Target, the divalent-cation tolerance protein CutA from Flexivirga (possibly one domain of it): MPAIVEHVVKSRLAAAGHMAHIESTYWWDGQLEHQPEVRATFNTTPAMFDAIQAEVTRLHPYETPSIVAVPLHGASEQYVHWLTDEIRR

Starting binder, a nanobody (VHH): QVQLVESGGGSVQAGGSLRLSCAASGQTSSLRSMGWFRQAPGKEREGVAALYTNSQKTYYADSVKGRFTVSLDNAKNTVYLQMNSLKPEDTALYYCAANTLPRGRVLIPENYEYWGQGTQVTVSA

The two are predicted to dock like this:
Amino acid sequence: MPAIVEHVVKSRLAAAGHMAHIESTYWWDGQLEHQPEVRATFNTTPAMFDAIQAEVTRLHPYETPSIVAVPLHGASEQYVHWLTDEIRR
Amino acid sequence: QVQLVESGGGSVQAGGSLRLSCAASGQTSSLRSMGWFRQAPGKEREGVAALYTNSQKTYYADSVKGRFTVSLDNAKNTVYLQMNSLKPEDTALYYCAANTLPRGRVLIPENYEYWGQGTQVTVSA
């Protein structure tokens, strides 16, 4: 996961990437799985989702990685300015 | 800790058949996928055939579909590779591999934690 996060940010597809250690519970291959995982969160714009999905899908070890977008209800004006400037570079 | 021991390699003429076996021992209940990989001289290791251990859903490289069959005997913790209609291009060192990662792509060598020593398969024209 760290290499994927570094690649996405280095490629200017996101302004930042954050990693959290999580405990996941899910059904897979007919079994209820309980696994430690790393969740990455990218601060980016809607325009970058398809590009991020393509790069993460290409690099991810999972057959079906969880790649979802959540719209921000709001963000400070200064933060949005910084975010959009870093992606344009 | 899991140990994998391959057997069944050998020499055969084109069009022939071989059956490879791989016995798993140790903490085998943690395994989520098992499969077969091969490496020819001067080439990278590549996925041949693999399965998820619970459902036994199978996956094959395009180059072997219809000719090779992977199967698992859960009671013996043994995975098999039946290789039919063998071609000289199938000549390689064949490795058994096993992994504990749920949801992993099963034909990607980098996803596998445990490896056998390999068994040579040689197919002559």
């Amino acid at each position: 996961m760290p290499a994927i996060v570094e690649h996405v940010v280095k490629s200017r597809l996101a302004a930042a990437g954050h990693m959290a250690h999580i405990e996941s519970t899910y059904w897979w291959d007919g079994q209820l799985e309980h696994q430690p995982e790393v969740r990455a969160t990218f601060n980016t714009t809607p325009a970058m989702f398809d590009a991020i999905q393509a790069e993460v899908t290409r690099l991810h070890p999972y057959e079906t990685p969880s790649i979802v977008a959540v719209p921000l209800h709001g963000a400070s004006e200064q933060y949005v300015h910084w975010l959009t400037d870093e992606i344009r570079r | 800790q899991v140990q994998l021991v391959e057997s069944g390699g050998g020499s055969v003429q084109a069009g022939g058949s071989l059956r490879l076996s791989c016995a798993a021992s140790g903490q085998t209940s943690s395994l989520r996928s098992m499969g077969w990989f091969r490496q020819a001289p001067g080439k990278e290791r590549e996925g041949v055939a693999a399965l998820y251990t619970n459902s036994q859903k199978t996956y094959y490289a395009d180059s072997v579909k219809g000719r090779f069959t992977v199967s698992l005997d859960n009671a013996k913790n043994t995975v098999y590779l039946q290789m039919n209609s063998l071609k000289p291009e199938d000549t390689a060192l064949y490795y058994c591999a096993a992994n504990t990662l749920p949801r992993g792509r099963v034909l990607i060598p980098e996803n596998y934690e445990y490896w056998g020593q390999g068994t040579q398969v040689t197919v002559s024209a």

The site on CutA comprised strand residues Y26, W28, Q31, E33, Q35 and E37, loop residues D29, G30 and H60 to S66, and helix residue T57. The nanobody, numbered sequentially rather than by an antibody scheme, met it with R32 in CDR1, Y52, N54 and S55 in CDR2, and P102, R103, R105 and N111 in CDR3. All structures and binding effects were computed, not measured.

## Step 1: P102I

Predicted binding verdict for P102I in the binder: worsened. The CDR3 proline had rested against the target's W28, E33 and Q35. Isoleucine gave no reliable model of the complex, so its contacts were unknown.

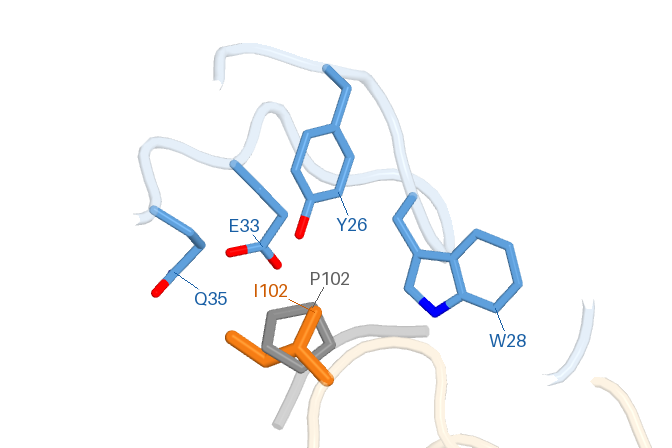
P102I beside target Y26, W28, E33 and Q35, with the old side chain gray, the new one orange and target residues blue. Dashes in these pictures mark polar contacts in a single prediction; only those that persist from model to model count as bonds in the text.

## Step 2: P102Q

The P102Q substitution reduced predicted affinity for the target. Glutamine could in principle hydrogen-bond to the target's E33 or Q35, but again no dependable placement emerged. Both a polar and a hydrophobic replacement had fared worse, suggesting that proline's shape or rigidity mattered.

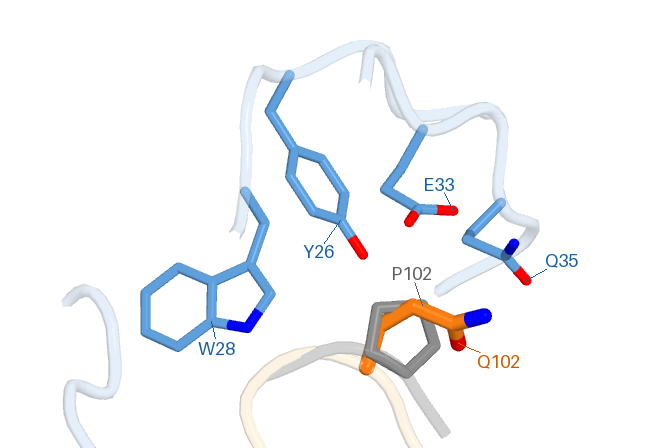
P102Q with target Y26, W28, E33 and Q35.

## Step 3: G104L

With the starting design as the baseline, G104L raised predicted affinity. This CDR3 glycine had only grazed the target's P61, Y62 and E63. Leucine packed against P61 and Y62, probably covering ring surfaces that glycine had left open. The edit was carried forward.

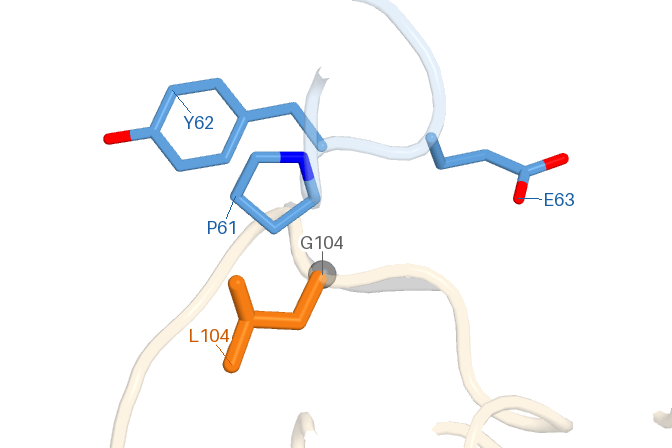
G104L with target P61, Y62 and E63.

## Step 4: T100S

With T100S installed, the nanobody was predicted to be an equivalent binder. Neither side chain at this CDR3 position made lasting contact with the target, so the lost methyl group apparently mattered little. The G104L design remained the best design so far.

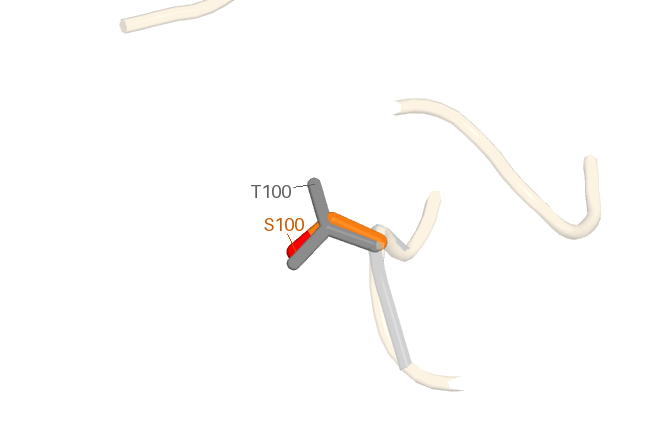
T100S, with no target residue close enough to draw.

## Step 5: L101Y/L104Y/R105H

Upon the CDR3 edits L101Y/L104Y/R105H, the modelled complex formed far less readily. Y101, like the leucine before it, only brushed the target's Q35, and Y104 still packed on target P61 and Y62.

The visible loss was at binder position 105. Arginine had hydrogen-bonded to the backbone of target T57, H60 and Y62 and lain against P61, Y62 and E63. The shorter histidine retained only a backbone-to-backbone bond with P61 and packing on E63. Binder Y52 gained a hydrogen bond to target E63. Losing the arginine was a plausible cause, but it was not isolated, and all three edits were dropped.

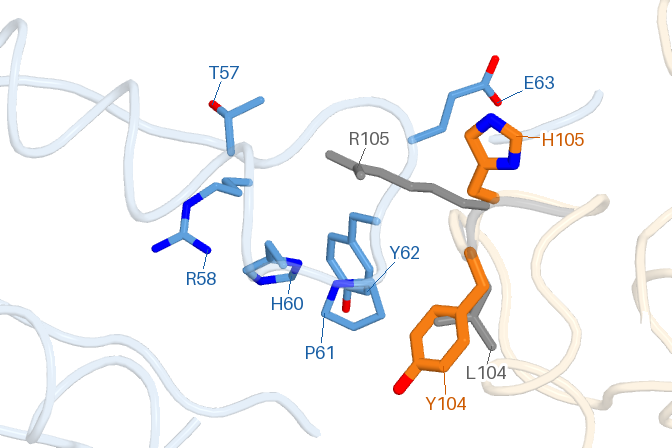
R105H and L104Y with target T57 and H60 to E63.

## Step 6: N54G

Predicted binding verdict for N54G in CDR2: steady. The asparagine side chain had bonded to the backbone of target D29 and packed on Q31. Glycine gave up both contacts but kept the bond from its own backbone to D29, suggesting that the side chain was dispensable. The edit was not adopted here.

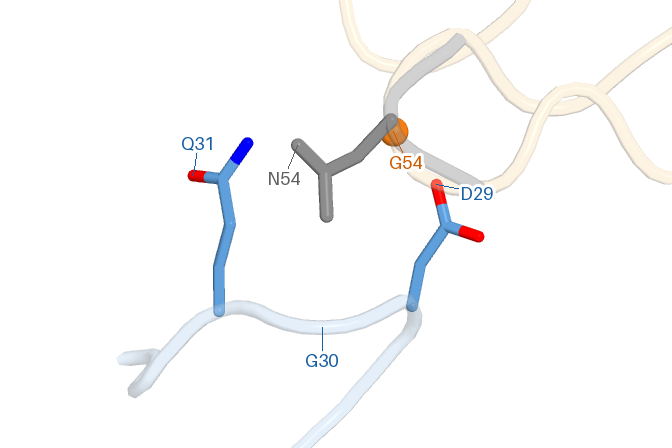
N54G with target D29, G30 and Q31.

## Step 7: N54R/L104I/N111L

The N54R/L104I/N111L combination reduced predicted affinity. R54 kept its backbone bond to target D29 and packed against it, but formed no salt bridge and lost asparagine's side-chain contacts. I104, branched closer to the backbone than leucine, only skimmed target P61, Y62 and E63. L111 packed on target P61 but could not supply asparagine's hydrogen bond to that residue's backbone. Either CDR3 loss might have contributed, and the set was discarded.

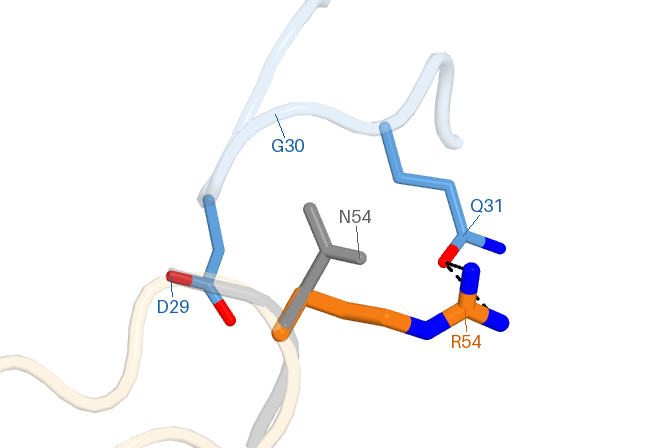
N54R with target D29, G30 and Q31.

## Step 8: Y52L

With the best design so far as the baseline, Y52L left predicted affinity about level. The CDR2 tyrosine had packed on target W28 and D29, whereas leucine reached only D29. The contact with W28 seemed to add little, and the edit was not kept.

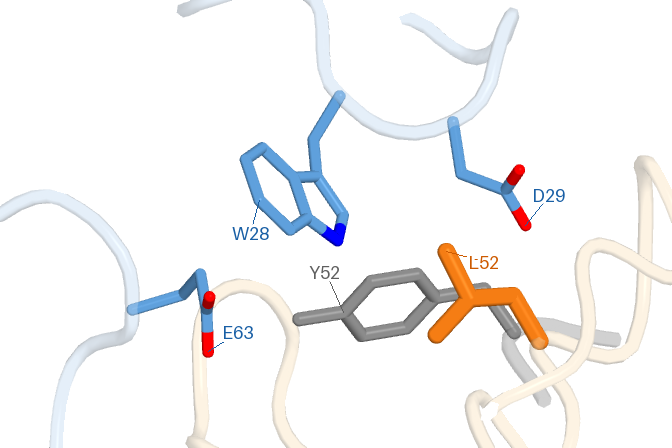
Y52L with target W28, D29 and E63.

## Step 9: Y52N

With Y52N installed, the design was expected to bind about equally well. Asparagine also kept the contact with target D29 and lost W28. Position 52 therefore appeared to need neither an aromatic ring nor a hydrophobic side chain. Tyrosine stayed in place.

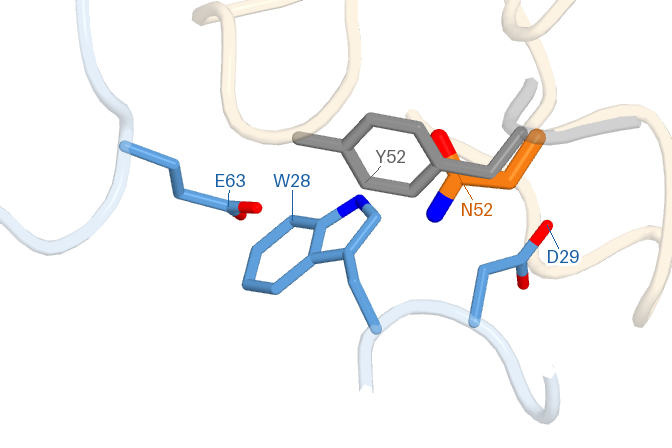
Y52N with target W28, D29 and E63.

## Step 10: P102R

Upon P102R, the complex was predicted to form less readily. Arginine preserved the packing on target W28, E33 and Q35 and added a salt bridge to E33, so the contacts did not explain the decline. Proline's restraint on the CDR3 backbone may have been worth more than the charge pair, and proline was retained.

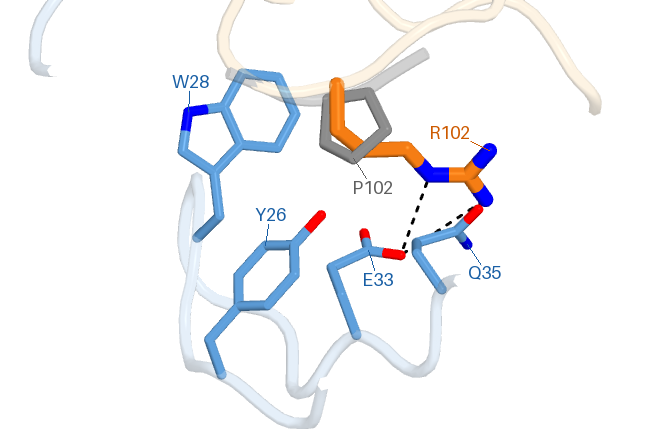
P102R with target Y26, W28, E33 and Q35.

## Step 11: R103I

Predicted binding verdict for R103I in CDR3: greatly worsened. Arginine had packed among the target's Y26, W28 and Y62, formed a salt bridge with E37, and bonded to the backbone of E63 and T64. Isoleucine yielded no trustworthy complex and was rejected. A short, branched, nonpolar side chain probably could not both span the aromatic rings and satisfy the polar groups there.

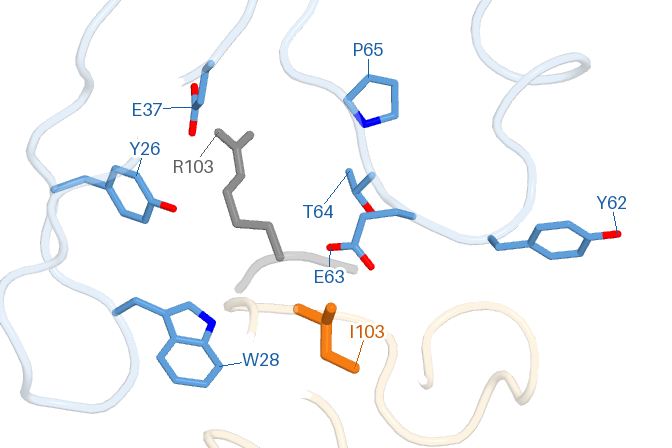
R103I with target Y26, W28, E37 and Y62 to P65.

## Step 12: P102G

The P102G substitution sharply reduced predicted affinity. Glycine lost the packing on target E33 and Q35 and scarcely reached W28. It removed both a contact surface and a backbone restraint, which fitted the idea that proline supplied both. Proline again stayed.

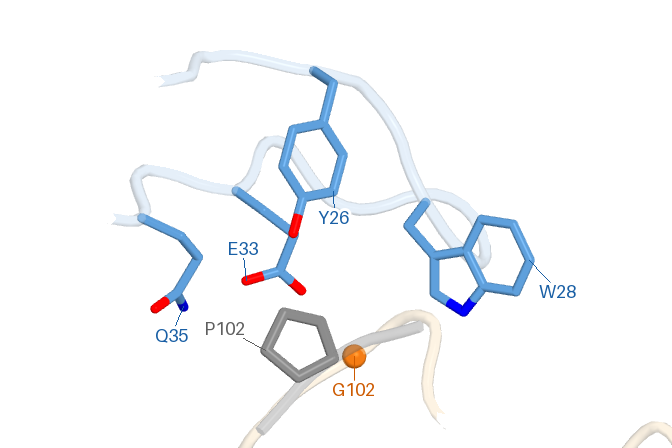
P102G with target Y26, W28, E33 and Q35.

## Step 13: S55G/P102L/L104A

Against the best design so far, S55G/P102L/L104A lowered predicted affinity by a wide margin. The complex could not be modelled with confidence. The edits removed the CDR2 hydroxyl that bonded to target D29, the proline ring, and the leucine that covered target P61 and Y62. Their shares of the loss could not be separated, and none was kept.

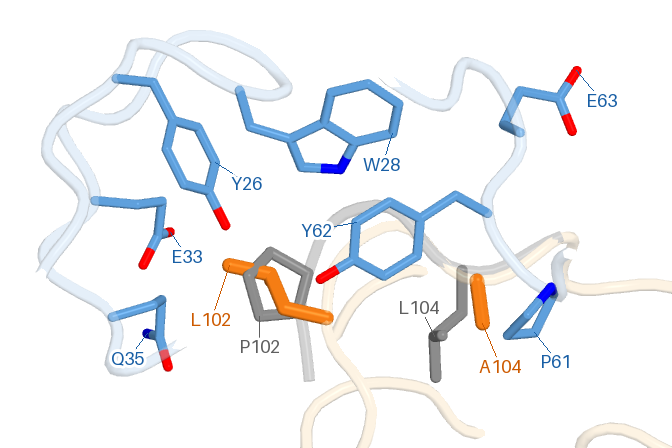
P102L and L104A with target Y26, W28, E33, Q35 and P61 to E63.

## Step 14: Y52R/N54G/T100S

With Y52R/N54G/T100S installed, the nanobody was predicted to be a superior binder. R52 maintained tyrosine's packing on target W28 and D29 and added a salt bridge to E63. Binder Y59 also began to hydrogen-bond to and pack on that glutamate. G54 kept only its backbone bond to target D29, and S100 remained out of steady contact.

N54G and T100S had each been neutral alone, which pointed toward Y52R and the new E63 contacts, although Y52R was never tested by itself. All three edits were carried forward.

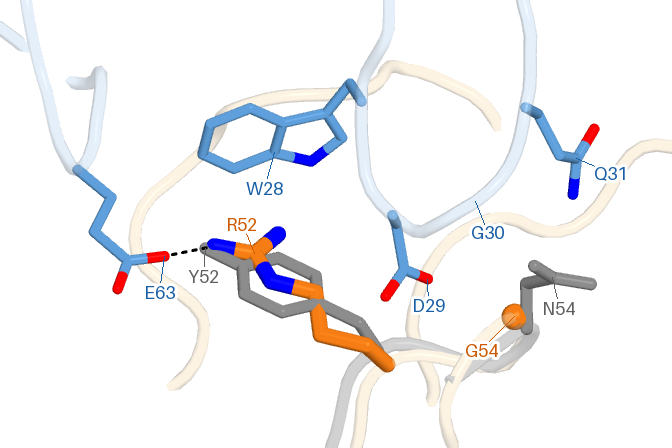
Y52R and N54G with target W28, D29, G30, Q31 and E63.

## Step 15: S55T

Upon S55T, the modelled complex formed more readily. Threonine preserved serine's backbone and side-chain hydrogen bonds to target D29 and also packed against it, presumably through its extra methyl group. Binder P102 lost its packing on target W28, evidently at a tolerable cost. This became the best design so far.

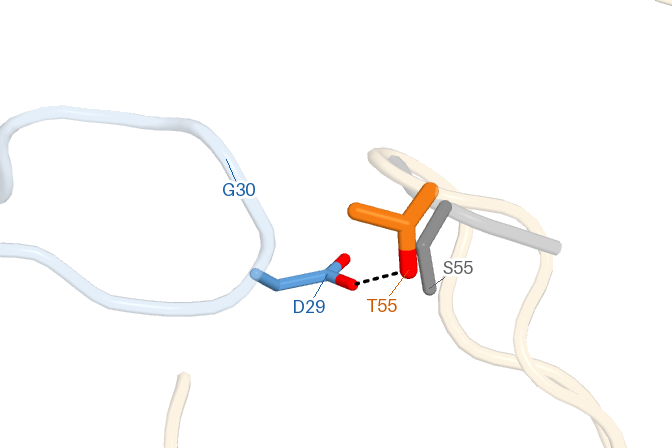
S55T with target D29 and G30.

## Step 16: R103Q

Predicted binding verdict for R103Q: steady. Glutamine kept the packing on target Y26, W28 and Y62 and the backbone bond with E63. It lost the E37 salt bridge and the bond to T64, but hydrogen-bonded to Y26 and E37. Taken with R103I, this suggested that reach and a polar tip mattered more than charge. Arginine was retained.

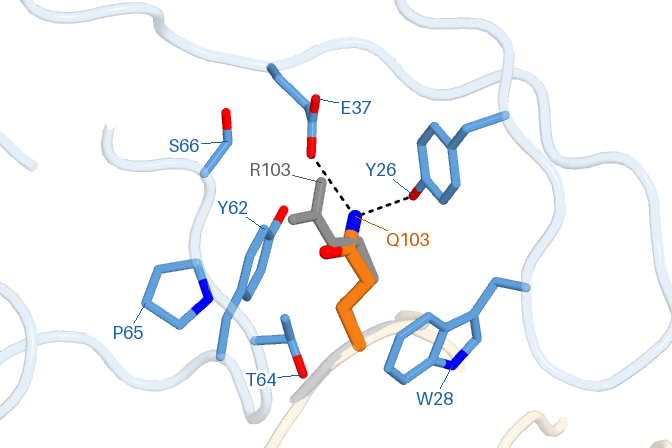
R103Q with target Y26, W28, E37, Y62 and T64 to S66.

## Step 17: K57S/L101V/R105T

The K57S/L101V/R105T combination greatly reduced predicted affinity. Binder position 57 in CDR2 traded a glancing contact with target E63 for one with D29, and V101 lost leucine's faint touch on target Q35. T105 bonded to the backbone of target P61 and E63, but lacked arginine's packing and its bonds to T57, H60 and Y62. Binder Y59 also lost its hold on target E63.

As in step 5, a large drop accompanied a shorter residue at 105, though other edits again confounded the comparison. The set was dropped.

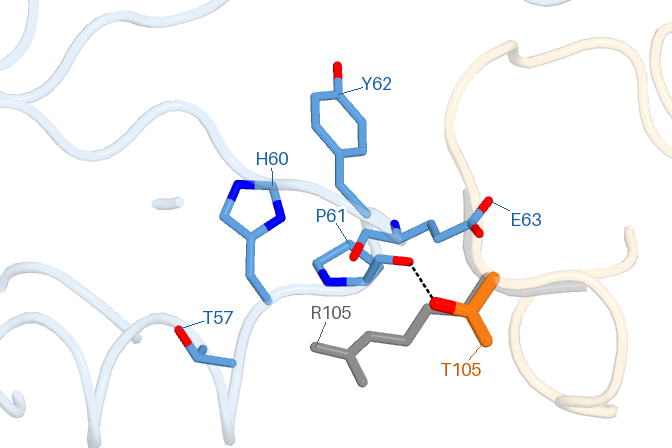
R105T with target T57 and H60 to E63.

## Final design

The best design overall came from step 15 and carried Y52R/N54G/S55T/T100S/G104L. It was predicted to bind far better than the starting nanobody, with moderate confidence in the modelled interface.

Final sequence: QVQLVESGGGSVQAGGSLRLSCAASGQTSSLRSMGWFRQAPGKEREGVAALRTGTQKTYYADSVKGRFTVSLDNAKNTVYLQMNSLKPEDTALYYCAANSLPRLRVLIPENYEYWGQGTQVTVSA

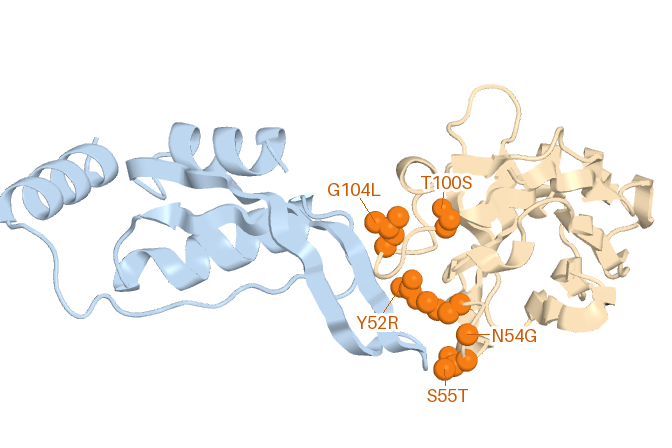
The whole final complex, with the target pale blue, the binder pale orange and side chains that differ from the start as orange spheres.

## What the predictions favored

CDR3 carried much of the interface. The predictions favored proline at binder position 102, and at 103 a long, polar-tipped arginine or glutamine reaching between the target's aromatic rings to E37. They favored leucine at 104 against target P61 and Y62. Arginine at 105 and asparagine at 111 both bonded to the backbone of that target loop, though their importance was inferred only from combined edits.

The target's acidic residues were met by polar partners: binder R52 and Y59 at E63, T55 at D29, and the untested R32 at E33. Binder position 54 tolerated glycine, and 100 tolerated serine.

The changes to avoid were replacing P102, even to gain a salt bridge, putting a short hydrophobic residue at 103, and, less certainly, shortening R105 or losing leucine's packing at 104.